User: The target is the plasmid stabilization system protein ParE from Mucilaginibacter.

Target sequence: MIYEVIFRLKAEKDLEDIQDYYNKTLPILTDKFFLEFFGTMKFVEREPQLFQIRYQSIRIAPLYQFPYGIHYKEAKNKIIVYRVLHTKRYFK

Starting nanobody, numbered sequentially: QVQLVESGGGLVQPGGRLRLSCAASGFTSSIRYVQWYRQSPGTERELVAAILWSGSSTDYGDSVKGRFTISRDNAKTTVYLEMNSLKPEDTATYYCSAWVGTRRYWGRGTQVTVSS

Backbone model:
């Protein structure tokens, strides 16, 4: 089963900021980031319990090539992505 | 509003080929990632192929690797799935999915039937 995924506004902003950051640094990194991001979302949307709960009800799916994690919660039939944060910002 | 329209499905003999199309329209945000999924009755929806909209990276399910090719046409905002060496096991409803901004959209599907 593939869960419906909803991004909170802060998570959308996080992704825009990440895109802007890598586009200014080296645009090929933007492509590589989103490739891994969507690859990781594939696991989150099919097996949301694969990643451990890290605080309260929030799970973090880590990216491996980039220092970011996807902060999300499972709610009934949906995945709610709250943040996409740099590893140094996880608990903000 | 965003619409994804699949076409190109049909009945084909084993060993045959088909080309599926997914035409995207009505988007106000950039298309980021486009996927083909398939589903047979009584099974879970399975990823077939994916392409990053930049066109630089593709991914394939193990059962179709080497036989199927995903590609895109920027001018037409269309994604294709070239299916070669079709097998009865490829019989399914094929769905296009696209991430536009942070929202995921699905097409209604197109039927592919591989039978003698």
């Amino acid at each position: 089963m593939i869960y419906e995924v909803i991004f909170r506004l802060k998570a959308e902003k996080d992704l825009e900021d990440i895109q802007d950051y890598y586009n200014k640094t080296l645009p090929i990194l933007t492509d590589k980031f989103f490739l891994e991001f969507f690859g990781t979302m594939k696991f989150v949307e099919r097996e949301p319990q694969l990643f451990q709960i890290r605080y309260q009800s929030i799970r973090i799916a880590p990216l491996y090539q980039f220092p970011y994690g996807i902060h999300y919660k499972e709610a009934k039939n949906k995945i709610i992505v709250y943040r996409v944060l740099h590893t140094k910002r996880y608990f903000k | 509003q965003v619409q994804l329209v699949e076409s190109g499905g049909g009945l084909v003999q084993p060993g045959g080929r088909l080309r599926l199309s997914c035409a995207a329209s009505g988007f106000t945000s950039s298309i980021r990632y486009v996927q083909w999924y398939r589903q047979s009755p009584g099974t879970e929806r399975e990823l077939v192929a994916a392409i990053l909209w930049s066109g630089s990276s593709t991914d394939y399910g193990d059962s179709v690797k080497g036989r199927f090719t995903i590609s895109r046409d920027n001018a037409k905002t269309t994604v294709y799935l070239e299916m070669n060496s079709l097998k009865p096991e490829d019989t399914a409803t094929y769905y296009c999915s696209a991430w536009v901004g942070t929202r995921r959209y699905w097409g209604r599907g197109t039927q592919v039937t591989v039978s003698s």

Advisor: All structures and outcomes here are computed predictions, with no experimental check.

User: What does L52Y do in the first trial?

Advisor: The binder's L52, in CDR2, rests against the target's D31 and F34. With tyrosine there, predicted affinity falls sharply. The variant has no reliable binding pose, perhaps because the ring is too bulky for this spot. The starting design remains the incumbent, the best so far.

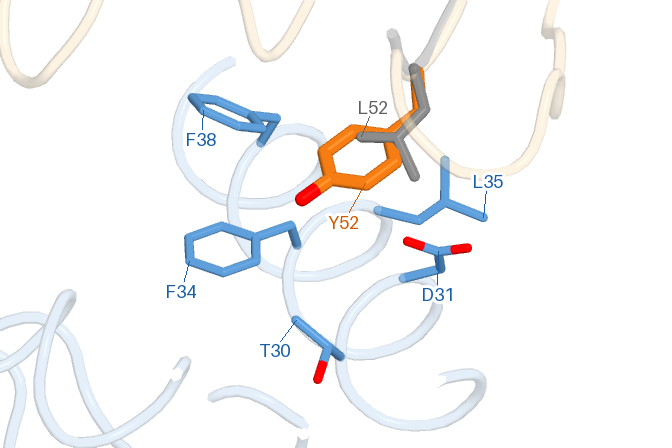
L52Y laid onto the earlier pose near target T30, D31, F34, L35 and F38, with the old side chain gray, the new one orange and target residues blue. Here and below, any dashes link polar atoms that lie close in one sampled model; the discussion ignores those that don't recur across predictions.

User: What about G101R with T102V, in CDR3?

Advisor: G101 has no consistent contact, while T102 packs against target F7 and E12 and hydrogen bonds to E12. The pair gives a better predicted binder and becomes the incumbent. R101 forms salt bridges with target E12 and E16, and V102 keeps the packing without the hydrogen bond. Matching that acidic patch plausibly helps, though neither edit is tried alone.

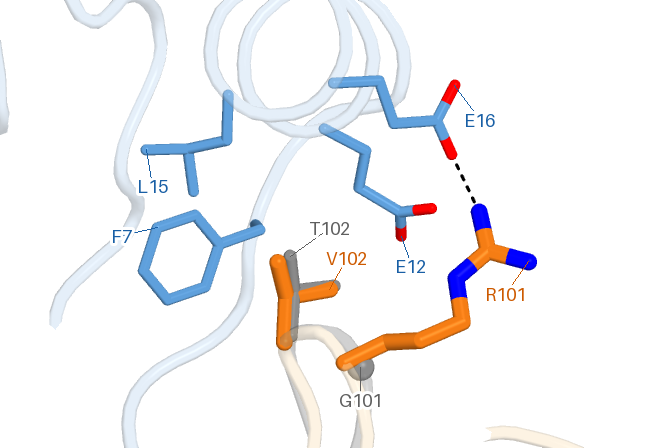
G101R and T102V beside target F7, E12, L15 and E16.

User: And S54G, in CDR2?

Advisor: S54 hydrogen bonds to target D31. The variant is predicted to bind worse and is set aside. Glycine only grazes D31, so the missing hydroxyl probably costs something in this setting.

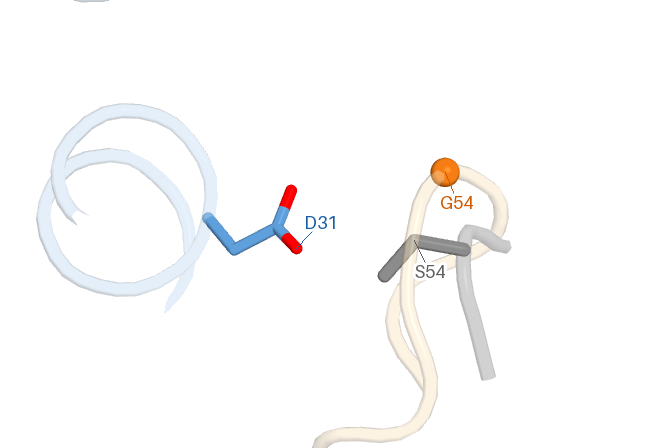
S54G beside target D31.

User: How do L52F and R104Y fare together?

Advisor: In the incumbent, L52 lies against target D31, F34 and L35, and R104 in CDR3 forms a salt bridge with target E45. Predicted affinity is far lower, so both edits are dropped. No dependable pose emerges. Either another ring at 52 or the loss of the positive charge could be responsible.

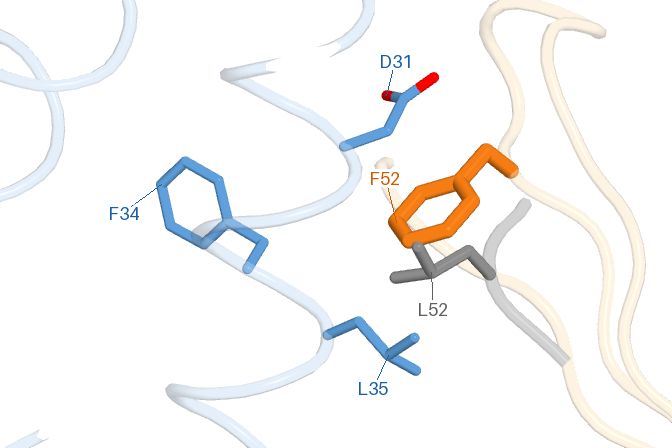
L52F near target D31, F34 and L35.

User: What happens with S56R and V102I?

Advisor: S56 in CDR2 hydrogen bonds to target D31, and V102 sits against target F7 and E12. This is a poorer predicted binder, and the incumbent stays. I102 keeps the same partners, but R56 hardly reaches D31 despite its opposite charge. The lost hydrogen bond may matter, although the edits cannot be separated.

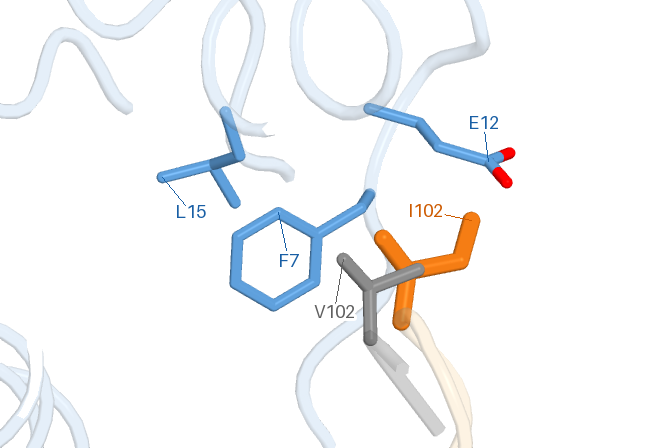
V102I beside target F7, E12 and L15.

User: What does L52S do?

Advisor: It replaces the leucine lying on target D31, F34 and L35. The design is predicted to bind much worse and is discarded. Its pose is uncertain, and serine may offer too little nonpolar surface for F34 and L35.

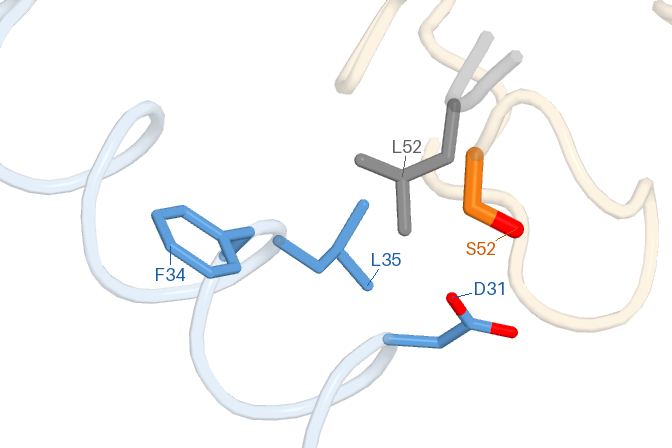
L52S near target D31, F34 and L35.

User: And S54V with V102L?

Advisor: S54 supplies a hydrogen bond to target D31, while V102 touches target F7 and E12. Predicted affinity falls, leaving the incumbent in place. V54 makes no lasting contact, and L102 moves to target L15. The binder's L52 also loses F34, and R101 loses its salt bridge with E16, suggesting that one or both edits shift how the binder sits.

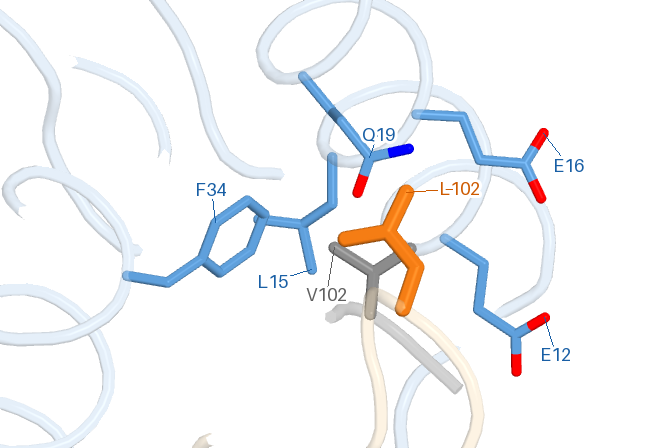
V102L near target E12, L15, E16, Q19 and F34, with the old binder laid onto the new pose.

User: What about V102K and R104H?

Advisor: V102 packs against target F7 and E12, and R104 pairs with target E45. The result is a far poorer predicted binder, which is not kept. There is no trustworthy pose to inspect. Lysine may suit F7 badly, and histidine, shorter and mostly neutral, is an unlikely substitute in the salt bridge.

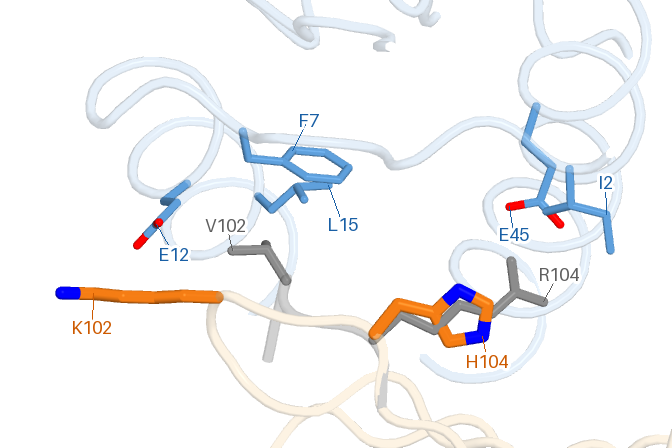
V102K and R104H laid onto the earlier pose near target I2, F7, E12, L15 and E45.

User: How does L47R with L52Q turn out?

Advisor: The framework's L47 leans on target K42, and L52 covers target D31, F34 and L35. Predicted affinity falls steeply, and neither edit is retained. The variant finds no convincing pose. Arginine could repel K42, and glutamine could be too long and polar for position 52.

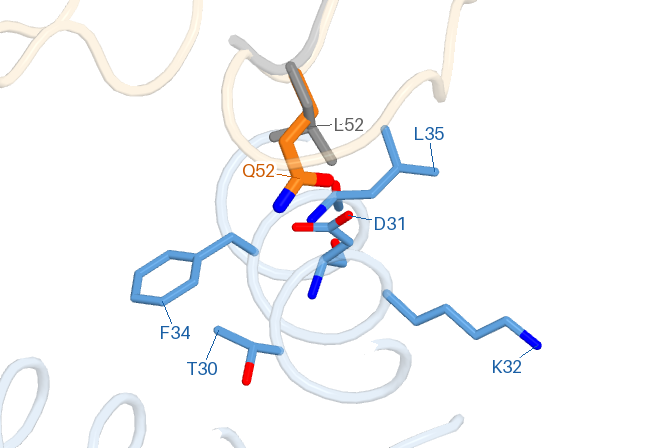
L52Q laid onto the earlier pose near target T30, D31, K32, F34 and L35.

User: And L47R with L52S?

Advisor: The same two leucines go, one from target K42 and the other from D31, F34 and L35. This design is also predicted to bind far worse and is dropped. Its pose is unresolved. Since L52S alone already carries a large penalty, the trial says little about R47.

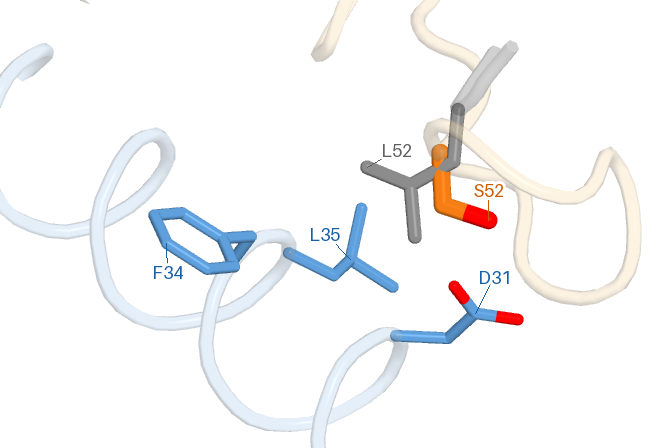
L52S, from the paired edit, near target D31, F34 and L35.

User: What does W99F do?

Advisor: W99 in CDR3 spans target V5, F7 and F38. With phenylalanine, predicted affinity is much lower, so tryptophan stays. No clear pose remains, and the smaller ring probably cannot fill this broad hydrophobic patch.

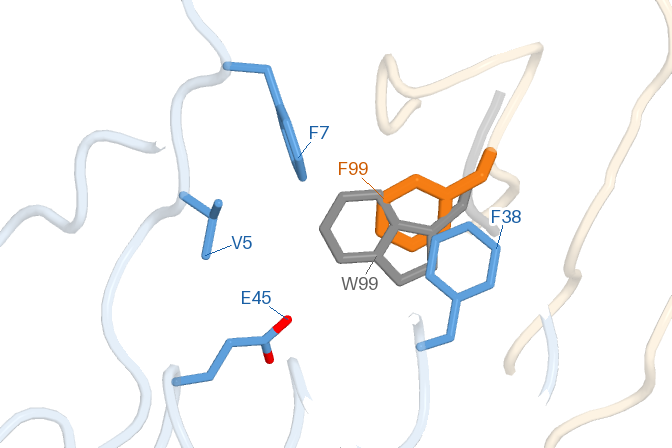
W99F near target V5, F7, F38 and E45.

User: What about L47Q with S54G?

Advisor: L47 touches target K42, and S54 hydrogen bonds to target D31. Predicted affinity rises, making this the incumbent. Q47 still lies against K42, while G54 barely meets D31. Because S54G alone is unfavorable in the same background, L47Q likely supplies the gain, alone or through the combination. A neutral polar group may suit lysine's surroundings, but no new bond explains the result.

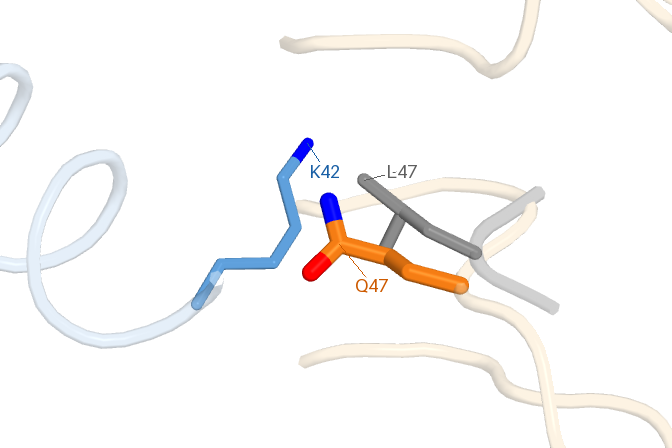
L47Q beside target K42.

User: And L52T?

Advisor: L52 now contacts target D31 and F34. The threonine variant is predicted to bind better and takes over as the incumbent. T52 hydrogen bonds to D31 and packs against D31 and L35. The binder's S56 and G54 backbone also gain hydrogen bonds to D31, and its Y33 reaches L35. Threonine seems to combine a useful hydroxyl with a methyl group that serine lacks, although serine is tried only before the edits at 47 and 54.

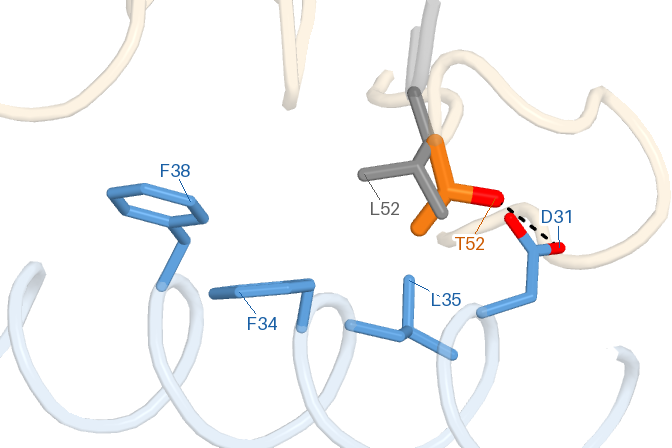
L52T beside target D31, F34, L35 and F38.

User: What happens with R32W, in CDR1?

Advisor: R32 forms a salt bridge with target E16, hydrogen bonds to Q19 and lies against F34 and F38. Predicted affinity is higher with tryptophan, and the edit joins the incumbent. W32 gives up those polar bonds but packs against target L15, Q19, F34 and F38. The binder's T52 gains contact with F34, and R101 with E16. Covering this largely hydrophobic surface appears to outweigh the lost bonds.

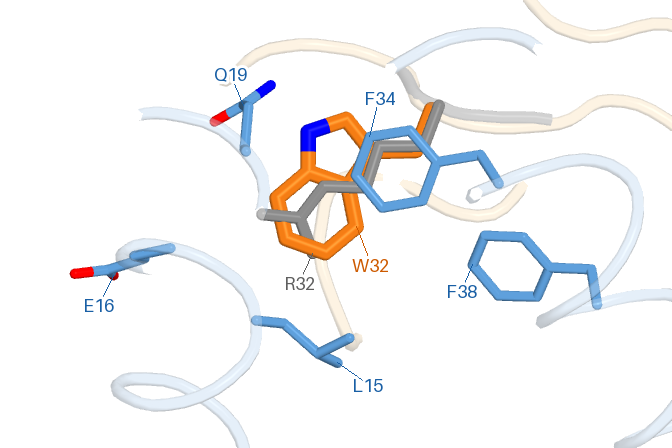
R32W beside target L15, E16, Q19, F34 and F38.

User: How do Q47L and T52I fare?

Advisor: Q47 rests on target K42, while T52 hydrogen bonds to target D31 and touches D31, F34 and L35. The pair makes a much poorer predicted binder and is rejected. Both new residues keep the packing partners, but I52 cannot make the hydrogen bond. The binder's W32 also loses Q19, and Y33 loses L35. Polar groups may matter at either position or both.

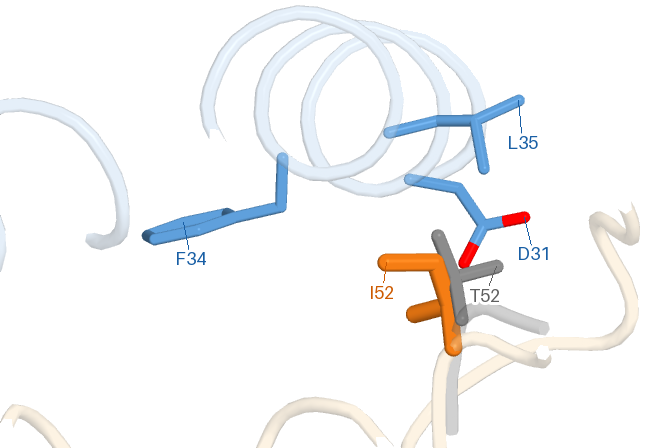
T52I beside target D31, F34 and L35.

User: And T52N with R104D?

Advisor: T52 bonds to target D31 and packs beside F34 and L35, while R104 forms the salt bridge with target E45. Predicted affinity falls a long way, and the incumbent holds. No pose is well defined. Aspartate would likely repel E45, and asparagine lacks threonine's methyl group, so either could contribute.

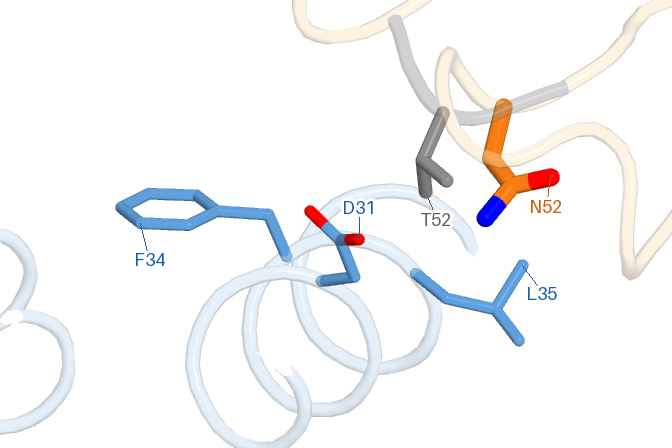
T52N near target D31, F34 and L35.

User: Which design is best overall?

Advisor: The one carrying R32W, L47Q, L52T, S54G, G101R and T102V. It is predicted to bind far better than the start, and its modelled interface is well defined.

Final sequence: QVQLVESGGGLVQPGGRLRLSCAASGFTSSIWYVQWYRQSPGTEREQVAAITWGGSSTDYGDSVKGRFTISRDNAKTTVYLEMNSLKPEDTATYYCSAWVRVRRYWGRGTQVTVSS

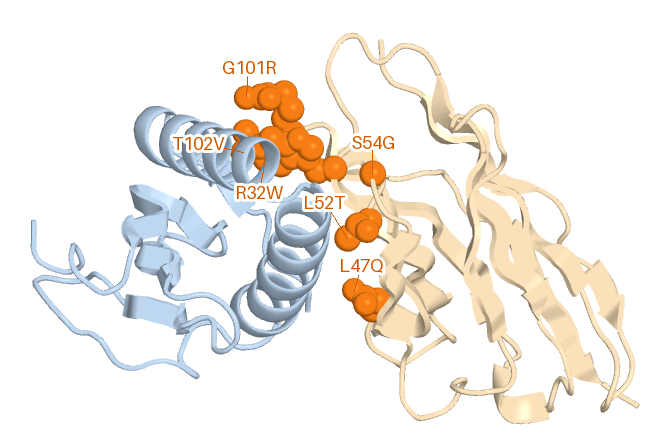
The whole final complex, with the target pale blue, the binder pale orange and side chains that differ from the start as orange spheres.

User: What does this target want from a binder?

Advisor: The predictions favor large aromatics over its hydrophobic surface: W99 on target V5, F7 and F38, and W32 on target L15, F34 and F38. The binder's Y33 also covers L35 and F38, and its Y37 and W106 meet target I2, though these three are never varied.

Around that core, the favored design matches charges, with R101 facing target E12 and E16, R104 facing E45, and D59 facing K42. Neutral, polar Q47 also sits by K42, and compact V102 by F7. At 52 the predictions favor threonine, which packs against target F34 and L35 while joining the binder's G55 backbone and S57 in hydrogen bonding to D31.

They disfavor aromatics or serine at 52, phenylalanine at 99, and S54G on its own. Replacing R104, lengthening V102, or putting arginine at 47 or 56 also looks risky, but those edits only ever appear alongside another.